The starting design is a 72-residue helical minibinder that rests mainly its first and third helices against its target, a PadR N-terminal domain-containing transcription regulator from Erysipelotrichaceae.

Target sequence, possibly one domain of the protein: MPKKDHSKKNAFFKLELLVLSALRRQDYYGYEISGIIREHTHGMFDIKDGVLYPLLYRLEQSGYISSFTRTVRNRKRVYYHLESKGISYLDQLIVEYQSRISIIDEFIQWSKQGIEADQPK

Starting binder sequence: DEEEIEQLAEWLMEEFGVNEEQVKEFIKVYEEIIERYADEDPDDDVPKAEIKAEVYDAFEELYEKIKEEEEQ

Predicted structure:
Amino acid sequence: MPKKDHSKKNAFFKLELLVLSALRRQDYYGYEISGIIREHTHGMFDIKDGVLYPLLYRLEQSGYISSFTRTVRNRKRVYYHLESKGISYLDQLIVEYQSRISIIDEFIQWSKQGIEADQPK
Amino acid sequence: DEEEIEQLAEWLMEEFGVNEEQVKEFIKVYEEIIERYADEDPDDDVPKAEIKAEVYDAFEELYEKIKEEEEQ
Repeated sequence: MPKKDHSKKNAFFKLELLVLSALRRQDYYGYEISGIIREHTHGMFDIKDGVLYPLLYRLEQSGYISSFTRTVRNRKRVYYHLESKGISYLDQLIVEYQSRISIIDEFIQWSKQGIEADQPK
Repeated sequence: DEEEIEQLAEWLMEEFGVNEEQVKEFIKVYEEIIERYADEDPDDDVPKAEIKAEVYDAFEELYEKIKEEEEQ
């Protein structure tokens, strides 16, 4: 099945960066993924099920993650595992994010230097 | 959940490159699908997996339709 990625290329930050980063630590089931992200981002990112699960489906179709069912306390849970293709994609997302932060920092510093240069003589 | 719908709308506009008017149809389809699963146990991950596949496939179908209309 072809890769389904319709995302805008100029998006500053993709939510899958957080999801894949969580799964890099260990396999989690869906509820755990959103909870881990919320906890470790101090509540800044609270990804709702209506976004999280379609995103998980896309990542699985792309081969970045896989899923498997495990019985926990007599209930079936769907766990997710980060695949090697997904690790490569995550590394790419991290590099892109870090580059954008660096570029923005450079622009901000340029802006501050320009203010001093424009001061009257 | 109003917060979920707001977040979903924002994500759809980013993920599918659609505008505020177009995203309303995505939300309508999402809500219709979720309604069909209203009687499922919310703690059961298996129905959630079935729902996510159906939802995403519906979004792809809407995206394809929008692309065709914009090219005409």

The binder's first helix lies along target Asp46 to Leu55, and its third helix covers target Tyr53, Pro54, Tyr57 and Arg58. Both also meet the target's N-terminal segment around His6. An acidic stretch leading into the third helix faces a target strand bearing Arg75 and Arg77. All structures and effects described here come from computation, and none has been measured.

The first round makes the edit E15T, and predicted affinity decreases sharply. Binder Glu15, in the first helix, forms a salt bridge with target Arg58 and a backbone hydrogen bond with Ser7, although it lies near the target's acidic Asp5 and Glu16. The threonine variant cannot be placed reliably, perhaps because a short, neutral side chain cannot replace the salt bridge.

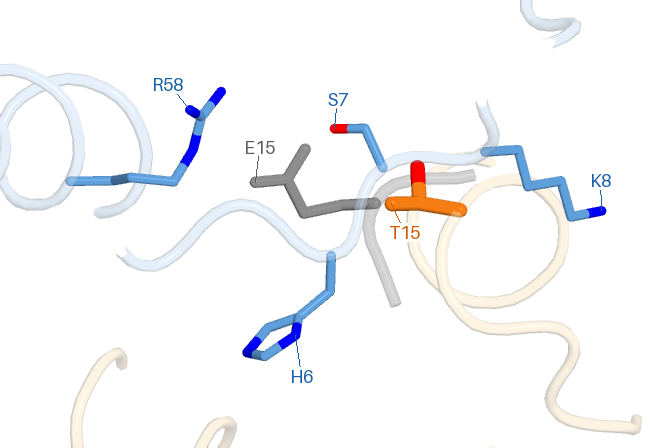
E15T overlaid on the earlier pose, with the old side chain gray, the new one orange, and target His6, Ser7, Lys8 and Arg58 blue. Throughout, dashed lines are the polar contacts of just the one model drawn; the text goes by what most predictions agree on, which may be fewer bonds.

E60I, in the third helix, is predicted to be very damaging. Binder Glu60 lies against target Lys4 and hydrogen-bonds to His6. Isoleucine's side chain can make no such bond, which may be why the variant has no dependable binding position.

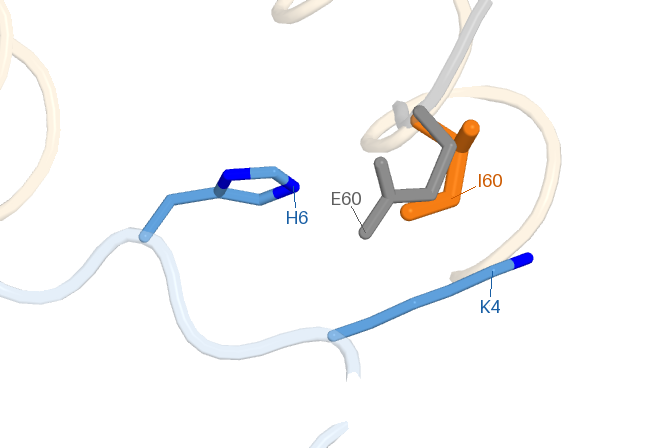
E60I overlaid on the earlier pose, beside target Lys4 and His6.

Q7D is predicted to weaken binding greatly. From the first helix, binder Gln7 hydrogen-bonds to the backbone of target Asp46 and Lys48 while nestling against Ile47, Lys48 and Val51. With aspartate, the complex becomes uncertain. The shorter side chain probably cannot reproduce those bonds, and it brings negative charge near target Asp46.

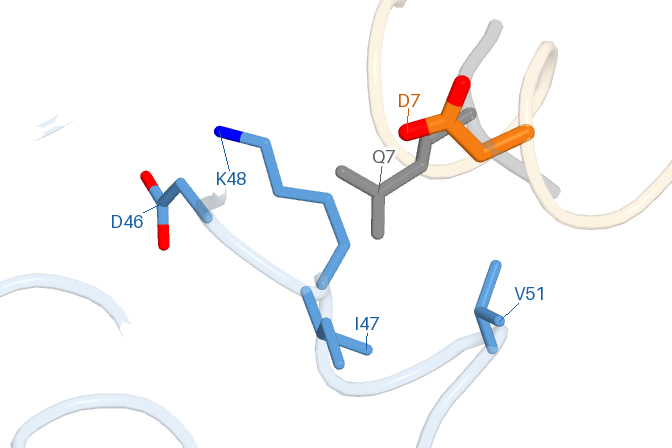
Q7D among target Asp46, Ile47, Lys48 and Val51.

With Q7V at the same position, predicted affinity again falls steeply, and no trustworthy arrangement emerges. Valine adds no charge, so repulsion alone cannot explain both results. The likelier common cause is the loss of glutamine's reach and its amide, which can both donate and accept hydrogen bonds.

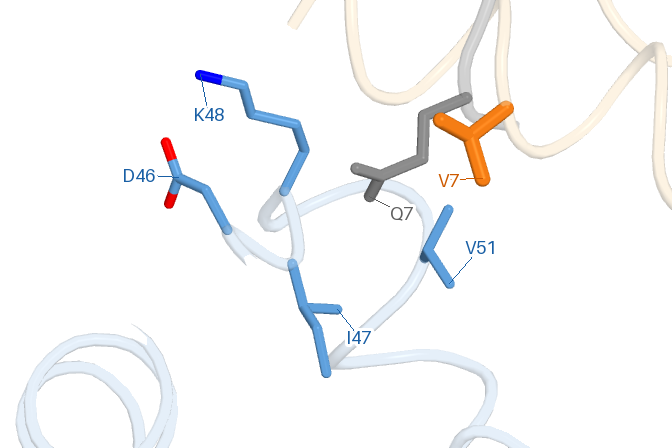
Q7V overlaid on the earlier pose, with target Asp46, Ile47, Lys48 and Val51.

The next round, E4H, is predicted to be highly damaging. Binder Glu4, early in the first helix, contacts target Lys48 and hydrogen-bonds to the backbone of Gly50. Carboxylates suit the exposed backbone NH groups near the start of a helix, where Gly50 sits. Histidine may fill that role poorly, though its placement is too uncertain to tell.

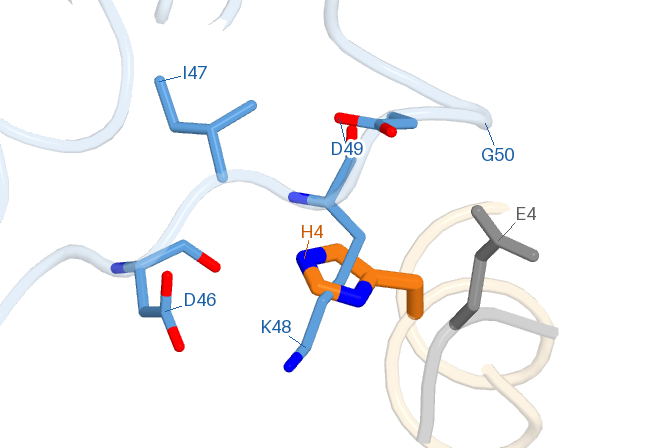
E4H overlaid on the earlier pose, along target Asp46 to Gly50.

D44M, in the loop before the third helix, brings a large decrease in predicted affinity. Binder Asp44 only grazes target Lys76 and Arg77, yet the methionine variant has no convincing fit. Such light contacts do not explain the result, though the loop's shape or charge could be involved.

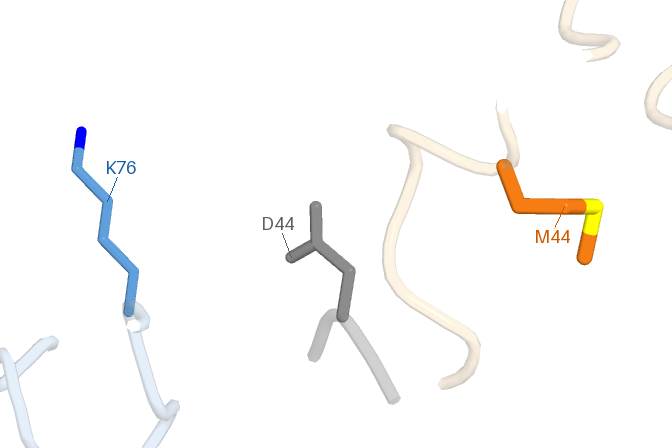
D44M overlaid on the earlier pose, near target Lys76.

Y56T is predicted to weaken binding. Binder Tyr56, in the third helix, spreads across target Pro54, Tyr57 and Arg58. Threonine keeps Tyr57 and Arg58 but loses Pro54, and binder Glu14, Glu15 and Phe16 lose contacts with the target's N-terminal segment. A broad ring seems to cover this surface better than a small branched side chain.

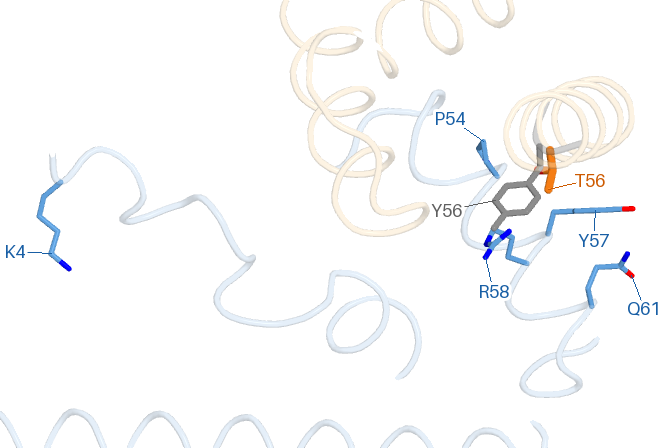
Y56T facing target Pro54, Tyr57 and Arg58.

Predicted affinity drops markedly with F16S. Binder Phe16, late in the first helix, leans on target His6, and the serine variant cannot be positioned with confidence. Losing the ring may remove that contact or loosen the binder's own core. The starting design remains the best design so far.

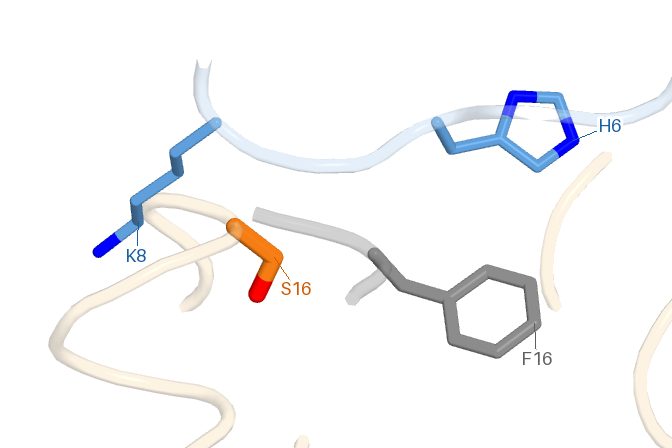
F16S overlaid on the earlier pose, beside target His6 and Lys8.

D57R, in the third helix, is predicted to strengthen binding. Binder Asp57 brushes target Tyr57 and Gln61, while arginine only brushes Tyr57. Elsewhere, binder Glu14 and Glu15 lose their backbone bonds to target Lys8 and Ser7, and Glu15 escapes the like charge of target Glu16. These mixed changes do not clearly explain the gain. D57R is carried forward.

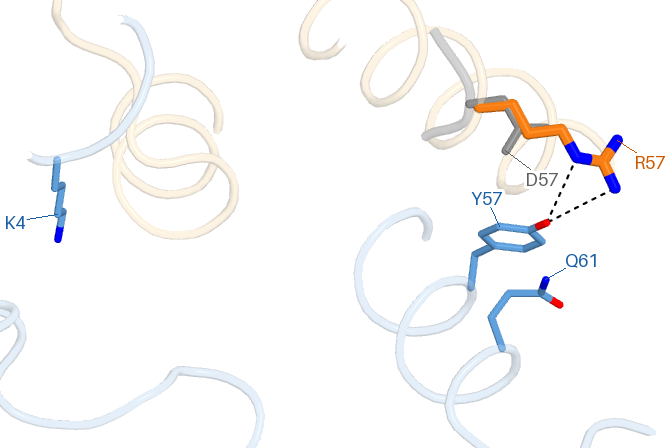
D57R with target Lys4, Tyr57 and Gln61.

Adding K52H, also in the third helix, increases predicted affinity greatly. Binder Lys52 lies against target Tyr53, Tyr57 and Tyr80, whereas histidine settles on Tyr53 and Pro54. Relative to the best design so far, binder Asp45 gains a salt bridge with target Arg77 and contact with Val78, while binder Val55 and Phe59 leave Pro54. A compact ring may fit this patch better and let the binder seat against the strand. Both D57R and K52H are now carried forward.

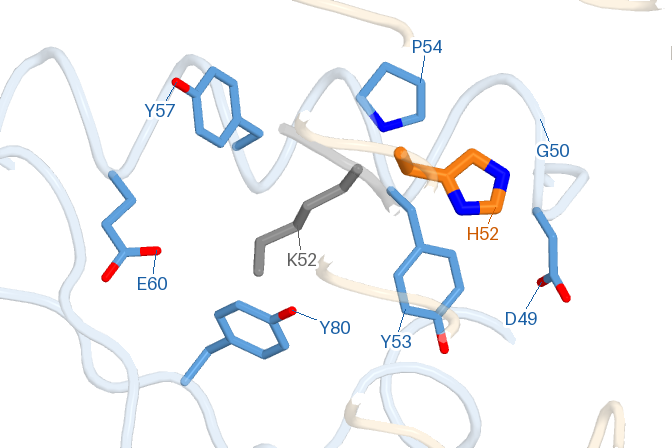
K52H among target Tyr53, Pro54, Tyr57 and Tyr80.

M13Q is predicted to be tolerated, with no clear gain. Binder Met13, in the first helix, has no lasting contact with the target, while glutamine hydrogen-bonds to target Lys9. A bond to a loop lysine may do little more than replace bonds to water. The edit is not kept.

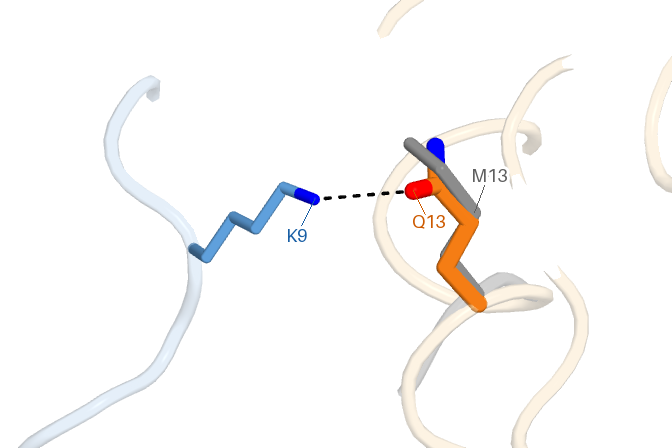
M13Q beside target Lys9.

F59W leaves predicted affinity about the same. Binder Phe59, in the third helix, no longer touches the target consistently, and the larger tryptophan reaches target Pro54. Binder Glu4 meanwhile loses its packing against target Gly50, so the changes may offset each other. Phe59 stays.

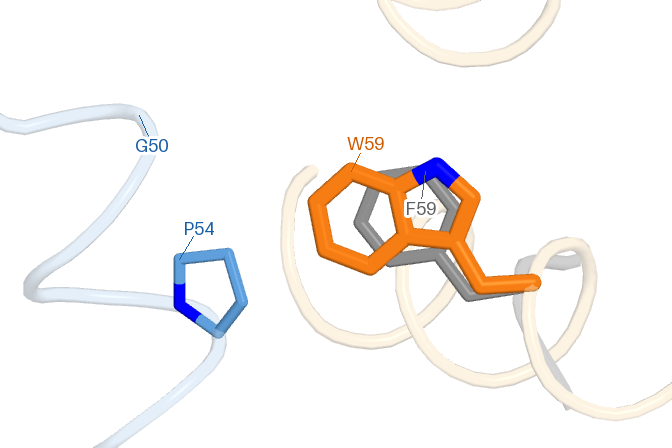
F59W near target Gly50 and Pro54.

D45P, at the start of the third helix, is predicted to be damaging. Binder Asp45 fits against target Arg77 and Val78, forming a salt bridge with the former and a hydrogen bond to the latter's backbone. Proline merely skims target Arg75. Binder Asp41 also loses its salt bridge to Arg75, and binder Asp43 its backbone bond to Arg77, suggesting that Asp45 anchors the whole acidic stretch.

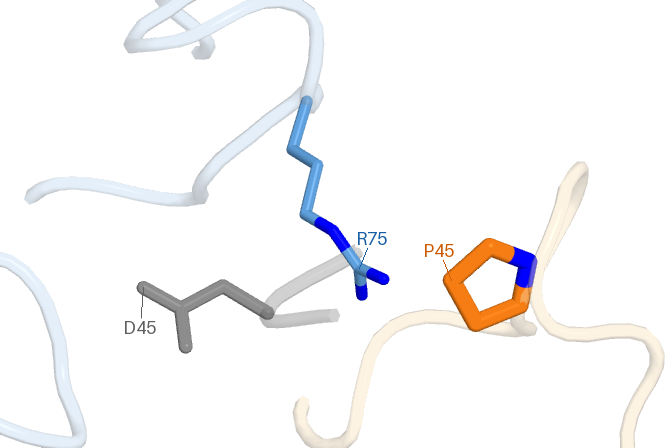
D45P near target Arg75, with the earlier binder overlaid on the new pose.

With N19T, predicted binding is essentially unchanged. Neither asparagine nor threonine at this binder loop position engages the target steadily, which fits a neutral result. Asn19 is retained.

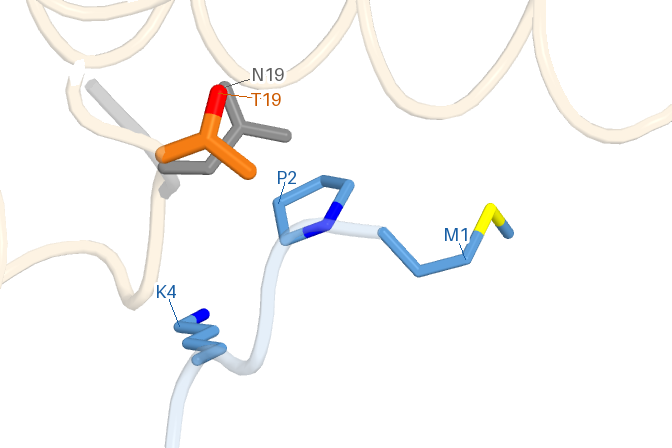
N19T with target Met1, Pro2 and Lys4.

Y30F, in the second helix, is predicted to be tolerated without benefit. Either ring rests on target Gly50, whose lack of a side chain allows a close approach. The hydroxyl of binder Tyr30 therefore appears dispensable, but the edit is not adopted.

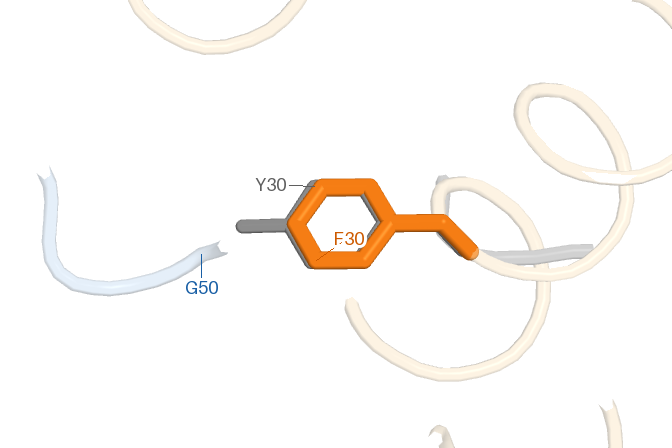
Y30F against target Gly50.

The next round tries H52Y, and predicted affinity holds about level. Tyrosine keeps binder His52's contacts with target Tyr53 and Pro54 and extends to Asp49 and Gly50. This supports the idea that a ring suits the site better than lysine, while showing that extra contact need not add anything. His52 stays.

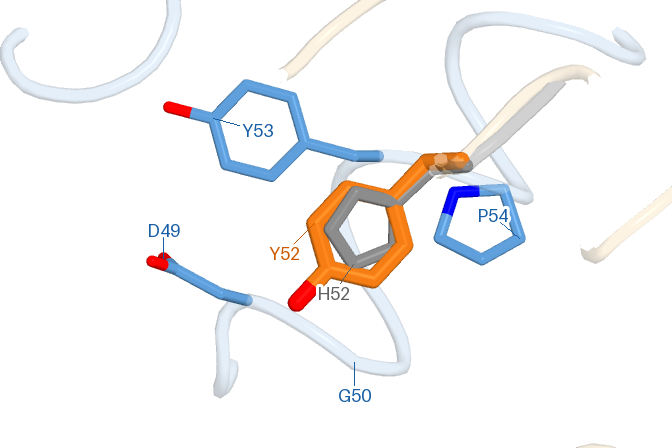
H52Y with target Asp49, Gly50, Tyr53 and Pro54.

E14D has little effect on predicted affinity. In the best design so far, binder Glu14 reaches from the first helix to touch target Ala11 and hydrogen-bond to its backbone. The shorter aspartate hardly reaches Ala11, so that bond probably contributes little. The edit is set aside.

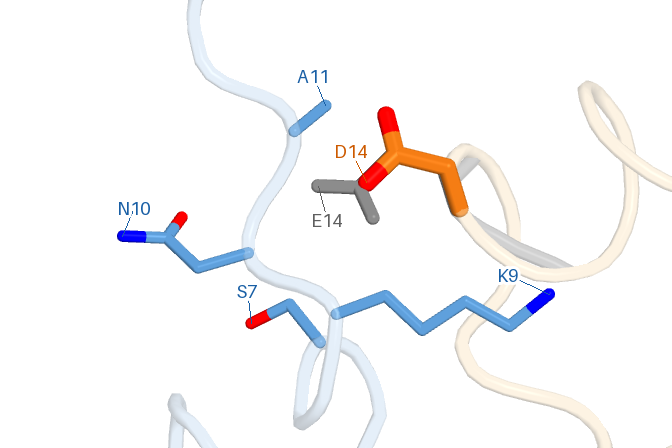
E14D near target Ser7, Lys9, Asn10 and Ala11.

Q7I decreases predicted affinity. Isoleucine still touches target Lys48 but loses Ile47, Val51 and binder Gln7's hydrogen bonds to the target backbone. Binder Glu4 also loses its packing against target Gly50. As with aspartate and valine, the missing long amide is the likely cause.

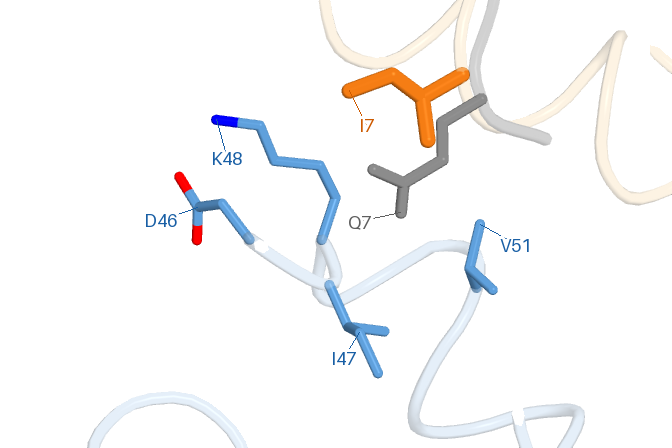
Q7I among target Asp46, Ile47, Lys48 and Val51.

L8I is predicted to be neutral. Binder Leu8, in the first helix, contacts target Val51. Isoleucine keeps that contact and adds target Gly50, while binder Glu4 gives up its packing there. Either hydrophobic shape seems to serve, and Leu8 remains.

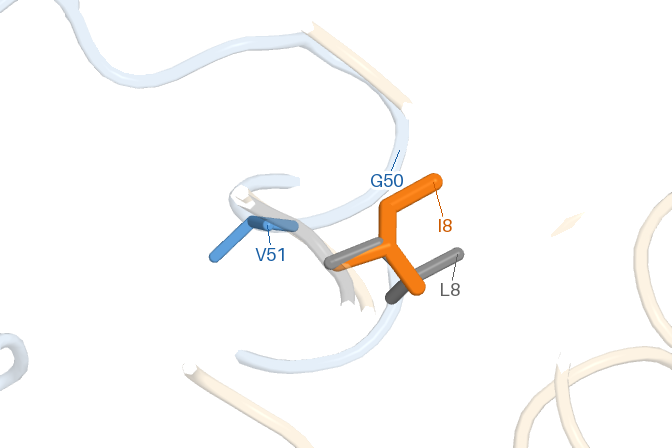
L8I beside target Gly50 and Val51.

The best design overall carries D57R and K52H. Its modelled interface is confident, with binder Arg57 now resting against target Tyr57, and its predicted affinity is far higher than that of the starting design.

Final binder sequence: DEEEIEQLAEWLMEEFGVNEEQVKEFIKVYEEIIERYADEDPDDDVPKAEIHAEVYRAFEELYEKIKEEEEQ

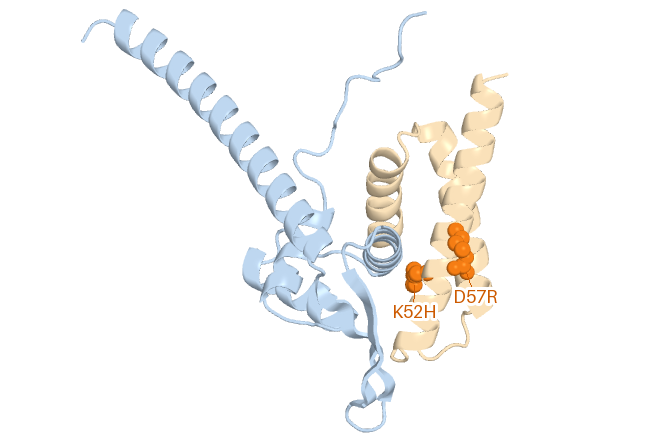
The whole final complex, with the target pale blue, the binder pale orange, and the D57R and K52H side chains as orange spheres.

Against this target, the predictions favor rings over the helical patch of Tyr53, Pro54 and Tyr57: histidine or tyrosine at binder position 52, and tyrosine at 56. They also prefer arginine to aspartate at 57, for unclear reasons. Around that patch they favor well-placed polar anchors: binder Gln7 and Glu4 for the target backbone from Asp46 to Gly50, binder Glu15 for target Arg58, and binder Asp45 for target Arg77 and Val78. Binder Trp11 also covers target Val51, Pro54 and Leu55, though no edit tests it.

The predictions disfavor aspartate or branched hydrophobic residues at binder position 7, histidine at 4, threonine at 15 or 56, and proline at 45. They also favor keeping binder Phe16, Asp44 and Glu60, although these are tested only in the starting design. Conservative edits at 8, 14, 30 and 59, and polar ones at 13 and 19, are predicted to be tolerated, but simply adding a contact brings no clear increase in predicted affinity.